Engineer: The target is a DUF4332 domain-containing protein from Cyanobacteriota.

Target sequence: MQGKSWPINKLPRLDETTRSRLESLGIQTTEDLLKKGQTAAGKSAIAHHLQQKPQQINKWLIMADLARVESVGCDYCGLLLHGGIASIEQLSQMHPQKLHRQILKLQVSLFKRKDYCPPVETVQKWIQEAKQLIINN

Starting minibinder: MSKKEKRELRELLKFQIKMYKSFEKELKKMKKKKSSSSNSEEIKGIELAMAFVADDREEAEEKLEELD

Co-folded model of the target and the binder:
């Protein structure tokens, strides 16, 4: 599988109990999660084993996919998900200034400051790397 | 869990709930603007984000109630 893989416990809101249960399924990395969660049956089996809602498994799968983009990683996958980006395909098609503005609106509404938001150059890098992953796939 | 850990968790949950409410508000504004432009893929992404944020908020609210 192309792109970055991370220790599974780096995903947002993934606690030690969940990590341990995923380990018993042979899932130790974001790549492992993506491989086992490729199908609806795989998603359901993971959700059942974790005793969690399918929607939570979907959140982690989307974040794991976005985290394949190195500059996004586990640091920004949650921000992108909450900003309306649900796949590297979608990310690859965004205009950098438009996506930056979307992210800025979320950050400013919370912090009343725009200097905490990633600069547009970082967003440009996210999109370029996502395009490269799509081409190399 | 110690009293200090419980207090710290309560403050974290309160902050998260505030954050999720703010995100829901902004996503609703974004959806309104996108609806007039007819970009269905962006609207679907925003709708999905709204659902996930609402779910995260509800979970945090439930955890906060259990802590009290």

Analyst: All structures and effects on binding here are computed predictions, plausible but not measured.

Engineer: What does K29→E + A51→D do to the binder in the first round?

Analyst: It comes out behind the start in the prediction. Binder A51, on helix 2, has a backbone hydrogen bond to target Q55, while K29, on helix 1, has no lasting contact. The variant cannot be placed reliably, so the contacts don't show which new acid is responsible.

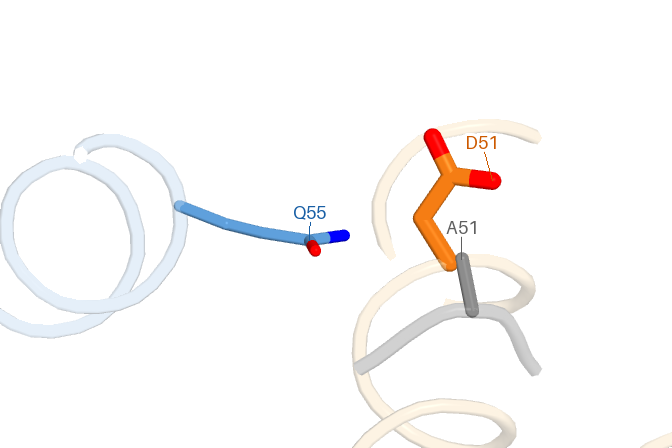
Binder A51→D beside target Q55, with the old side chain gray, the new one orange and target residues blue. Throughout, dashed lines are the polar contacts of just the one model drawn; a bond that most other predictions lack is treated as absent in the text.

Engineer: How about F23→L + I46→A?

Analyst: That pair falls behind the start. Binder F23 rests against target H82 and L106, and binder I46 grazes target G84. No dependable binding mode emerges. Both mutations shrink hydrophobic side chains, so lost packing is a plausible cause.

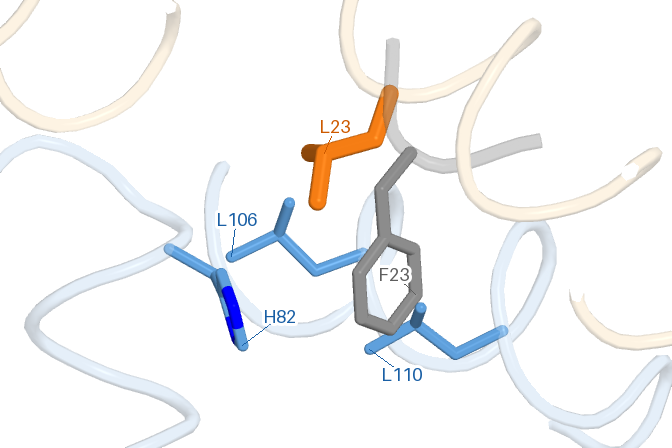
Binder F23→L with target H82, L106 and L110.

Engineer: And A51→D + F52→V + D55→G?

Analyst: It comes out ahead and becomes the best design so far. Binder F52 spreads across target Q55, N58, K59, I62 and L81, whereas valine keeps to K59 and L81. Binder G55 gives up salt bridges to target K53 and K59, and D51 loses the backbone hydrogen bond. Elsewhere, binder F23 reaches target L110, binder E26 pairs with target K105, and binder D56 loses its hydrogen bond to target H82. Less bulk on helix 2 may let the binder settle differently, but no single mutation can take the credit.

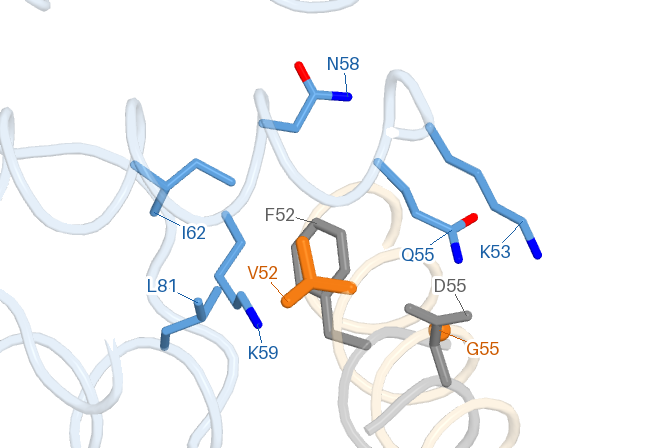
Binder F52→V + D55→G with target K53, Q55, N58, K59, I62 and L81.

Engineer: Building on that, what happens with E26→P + E42→D?

Analyst: The prediction puts it far behind, with no trustworthy placement. Binder E42 only brushes target Q90, while binder E26 has the salt bridge to target K105. Proline removes that charge and a backbone hydrogen bond donor, so it may well distort helix 1.

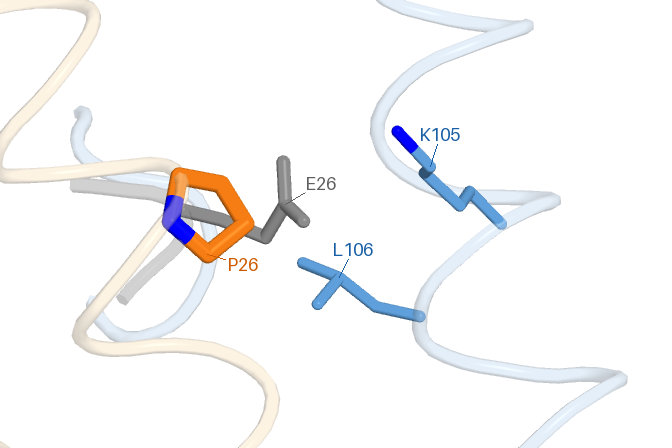
Binder E26→P, overlaid on the earlier design's pose, with target K105 and L106.

Engineer: What about E26→R + G55→L?

Analyst: It comes out about level and is not kept. Binder R26 trades the salt bridge for contact with target Q102, including a hydrogen bond to its backbone. Binder L55 lies against target Q55 and Q56. The salt bridge seems replaceable, at least alongside these new contacts.

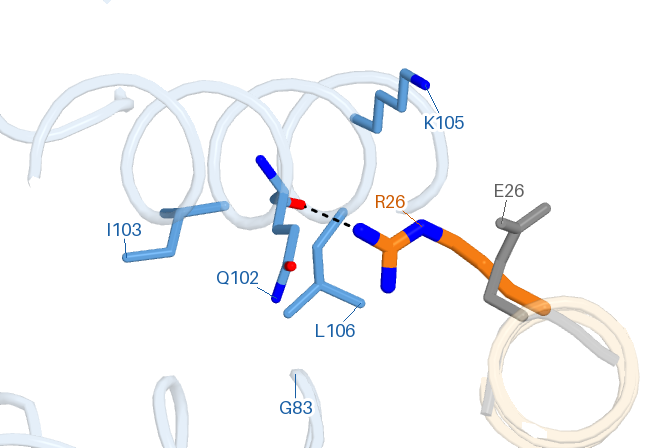
Binder E26→R with target Q102, K105 and L106.

Engineer: How does E26→Q + L27→P fare?

Analyst: Far behind the best design so far. Binder L27 lightly touches target H82, G83 and G84 beforehand, and the variant's position is uncertain. Since binder position 26 can lose its acid in a level result, I suspect the proline within helix 1, though it isn't tested alone.

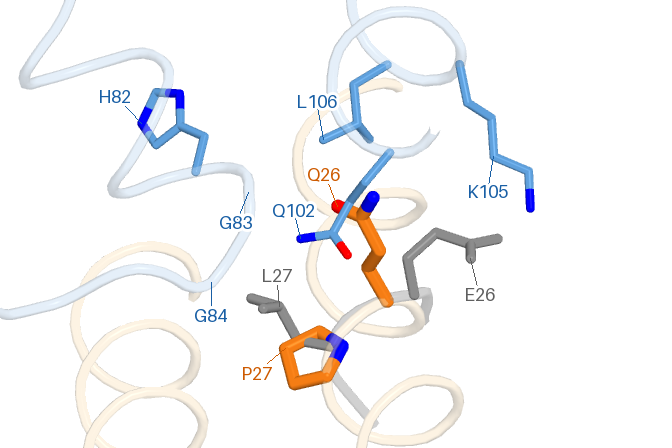
Binder E26→Q + L27→P, overlaid on the earlier pose, with target H82, G83, G84 and K105.

Engineer: On helix 2, what does E41→D + G45→Y give?

Analyst: A design that lands far behind, without a reliable complex. Binder E41 sits near target E89, and aspartate retains that like charge. Binder G45 skims target G84, A86 and Q90, where there may be too little room for a tyrosine ring.

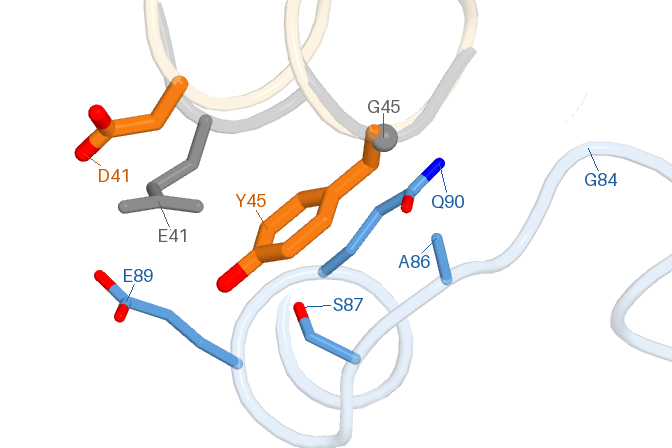
Binder E41→D + G45→Y, overlaid on the earlier pose, with target G84, A86, E89 and Q90.

Engineer: And D56→R + E59→V?

Analyst: This also comes out far behind. Binder D56 forms a salt bridge with target K59, while binder E59 just reaches target Q56. The new contacts can't be read with confidence, but arginine would put a positive charge by that lysine, probably turning attraction into repulsion.

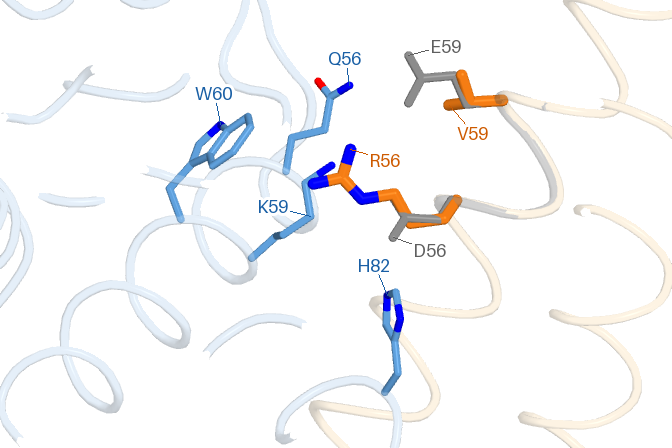
Binder D56→R + E59→V, overlaid on the earlier pose, with target Q56, K59, W60 and H82.

Engineer: Where does F15→L + L27→V + E62→D end up?

Analyst: Behind in the prediction, with its docking unresolved. Binder F15 leans on target L110 and F111, binder L27 borders the target loop at G83, and binder E62 has no regular partner. Trimming the two hydrophobic residues may leave helix 1 fitting less closely.

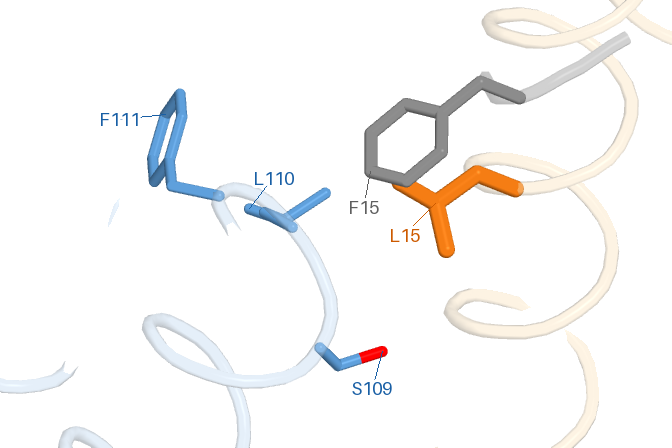
Binder F15→L with target S109, L110 and F111.

Engineer: What does the round with K3→P + E41→I show?

Analyst: It comes out ahead, and both mutations carry forward. Binder I41 lies against target E89 and Q90, without the like-charge pairing that glutamate has with E89. That relief is the likelier explanation, since binder position 3 makes no steady contact before or after, but the two aren't separated. Proline is generally easier to accommodate at the start of a helix, as here, than in its middle.

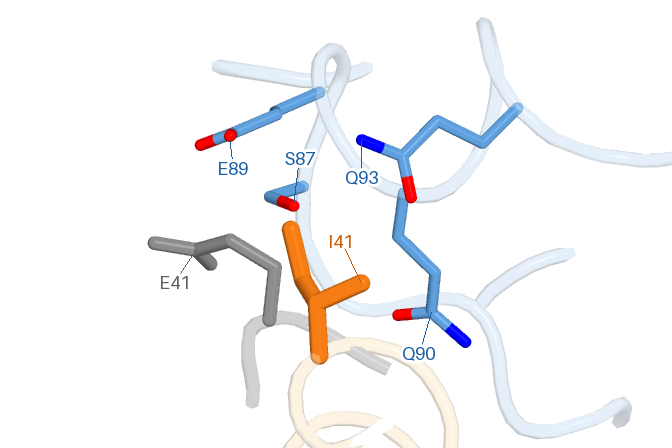
Binder E41→I with target S87, E89, Q90 and Q93.

Engineer: From that design, how does Q16→M + L48→W do?

Analyst: It drops far behind. Binder Q16 has only glancing contact with target R13, and binder L48 sits against target A86. The variant finds no convincing placement, perhaps because tryptophan is too large for the space leucine occupies.

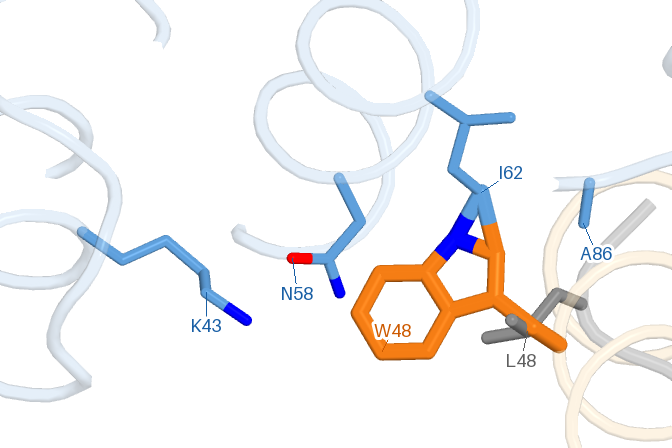
Binder L48→W with target K43, N58, I62 and A86.

Engineer: And E42→H + L48→Y?

Analyst: Far behind as well. Binder Y48 hydrogen bonds to the backbone of target K59 and meets I62 and L81, in place of leucine's contact with A86. Binder H42 exchanges faint contacts with target Q90, M94 and K98 for Q93. Binder E59 gains a salt bridge to target R13, but binder A49 loses target L81. These contacts don't readily explain the drop, though the ring may disturb how helix 2 sits.

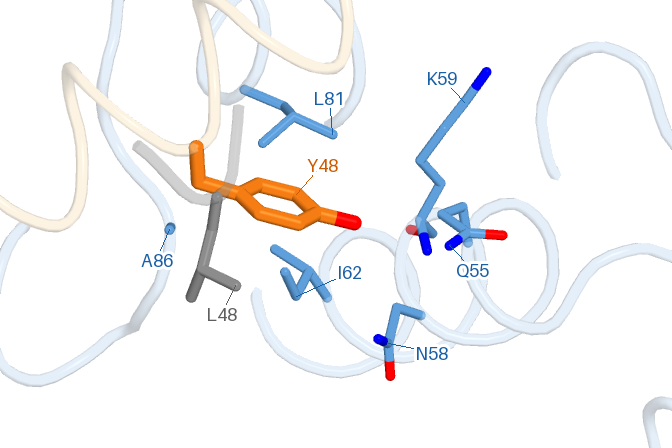
Binder L48→Y with target K59, I62, L81 and A86.

Engineer: Back on helix 1, what about Y20→M + S22→R?

Analyst: The prediction places it far behind. Binder Y20 hydrogen bonds to target R13, and methionine keeps no stable contact. Binder S22 brushes target S109 and L110; arginine rests on L110 but brings its positive charge near target K112. The lost bond, the repulsion or both could be responsible.

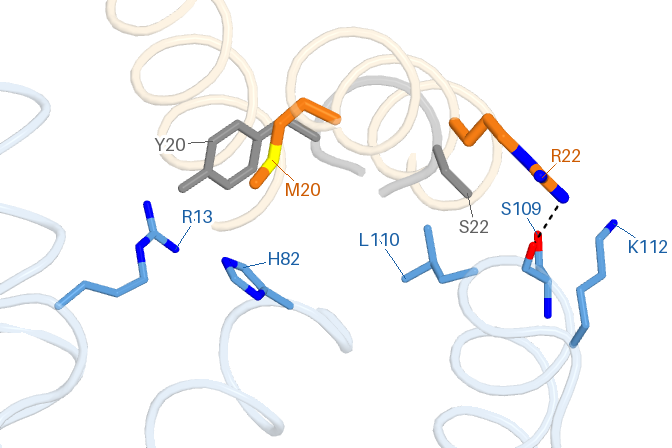
Binder Y20→M + S22→R with target R13, S109, L110 and K112.

Engineer: What comes of E26→V + L48→K + V52→F?

Analyst: It comes out far behind, with no clear bound arrangement. In the best design so far, binder E26 contacts target L106, binder L48 meets target A86, and binder V52 meets target N58 and K59. Valine is a poorer helix former than glutamate, lysine adds charge at a packing site, and phenylalanine restores bulk. Any of these might contribute.

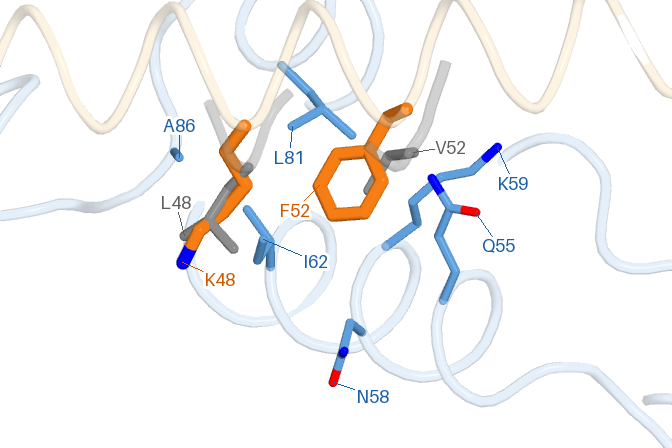
Binder L48→K + V52→F with target N58, K59, I62, L81 and A86.

Engineer: How does S22→I + M30→F compare?

Analyst: It moves ahead and becomes the best design so far. Binder I22 sits against target S109 and L110, which serine hardly reaches, and binder F30 keeps methionine's contact with target Q102. Binder E26 also gains a hydrogen bond to target S109, and binder L48 picks up target N58. Fuller nonpolar packing along helix 1 may explain the gain, though neither mutation is isolated.

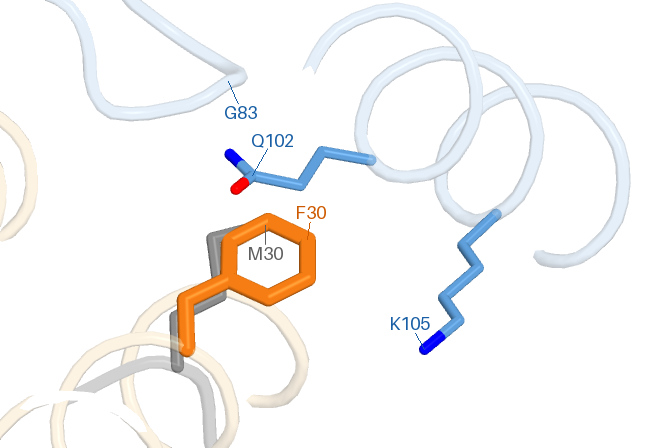
Binder M30→F with target G83, Q102 and K105.

Engineer: With those in place, what does S37→E + I46→A do?

Analyst: It comes out behind. Binder position 37, in the loop, has no steady target partner either way. Binder A46 still grazes target G84 but loses isoleucine's light touch on Q90. Binder L48 also loses target N58, and binder E59 its hydrogen bond to target Q56. Both rounds containing I46→A fall behind, suggesting that isoleucine helps support the interface, although each includes another mutation.

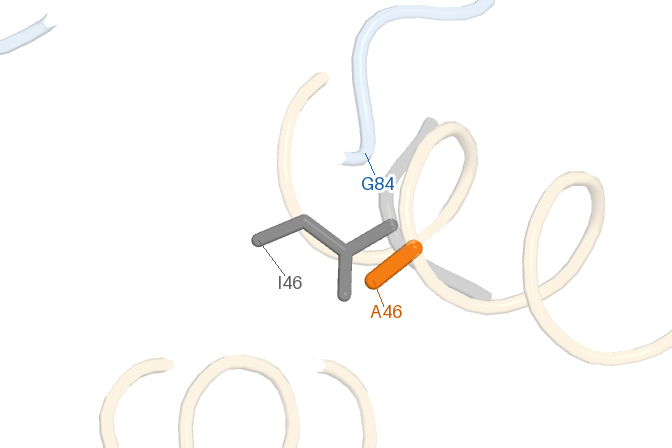
Binder I46→A with target G84.

Engineer: And L27→V + F30→I?

Analyst: That pair ends up far behind. Binder L27 nestles against target G83, whereas valine only skims L106. Binder I30 still meets target Q102. Binder V52 gains target L81, but binder E26 loses its bond to target S109, and binder L48 loses target N58 and I62. These smaller, beta-branched side chains may shift the seating of both helices.

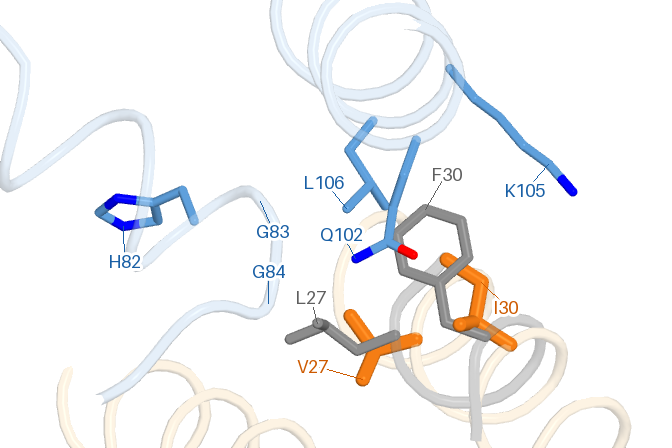
Binder L27→V + F30→I with target G83, Q102 and L106.

Engineer: What about K44→R + E62→R?

Analyst: The prediction is about level, so neither is kept. Binder position 44 has no consistent contact with either side chain. Binder E62 just reaches target K53, and arginine puts a like charge there, while binder L48 loses target N58 and I62. The contacts don't explain why this costs so little.

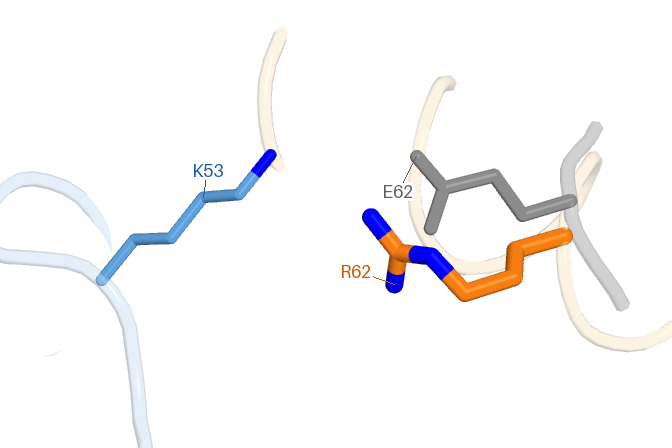
Binder E62→R with target K53.

Engineer: Which design is best overall?

Analyst: The one carrying K3→P + S22→I + M30→F + E41→I + A51→D + F52→V + D55→G. It comes out far ahead of the start in the prediction, with a confidently modelled interface.

Final sequence: MSPKEKRELRELLKFQIKMYKIFEKELKKFKKKKSSSSNSIEIKGIELAMDVVAGDREEAEEKLEELD

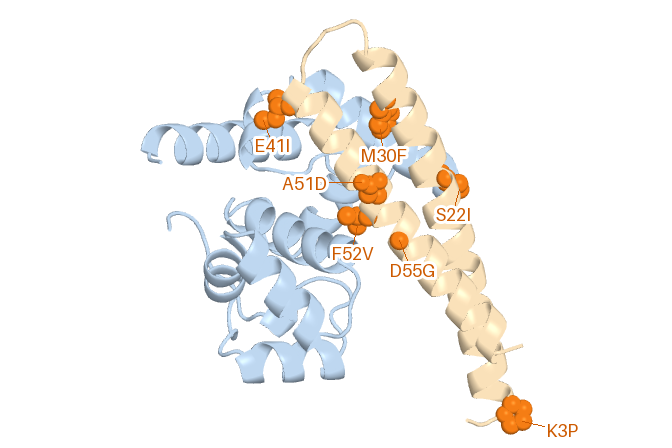
The whole final complex, with the target pale blue, the binder pale orange and side chains that differ from the start as orange spheres.

Engineer: So what does this target want from a binder?

Analyst: On helix 1, the predictions favor a largely hydrophobic face. Binder F15, M19, I22 and F23 gather around target L110, with F23 also covering target H82 and L106. Binder L27 and F30 meet target G83 and Q102, respectively. Binder Y20 and E26 add hydrogen bonds to target R13 and S109, although position 26 seems to allow some variation.

On helix 2, they favor modestly sized nonpolar side chains: binder I41 by target E89 and Q90, binder L48 against target N58, I62 and A86, binder A49 by target L81 and G84, and binder V52 against target K59. The binder's acidic D56 and E59 engage target K59 and Q56, and its G45 and I46 appear worth keeping.

Because the mutations come in groups, the cautions are inferences. The predictions disfavor mid-helix prolines, large rings at binder positions 45, 48 and perhaps 52, and smaller side chains at 15, 23, 27 and 46. They also lean against positive charge at binder positions 22, 48 and 56, and against an acid facing target E89.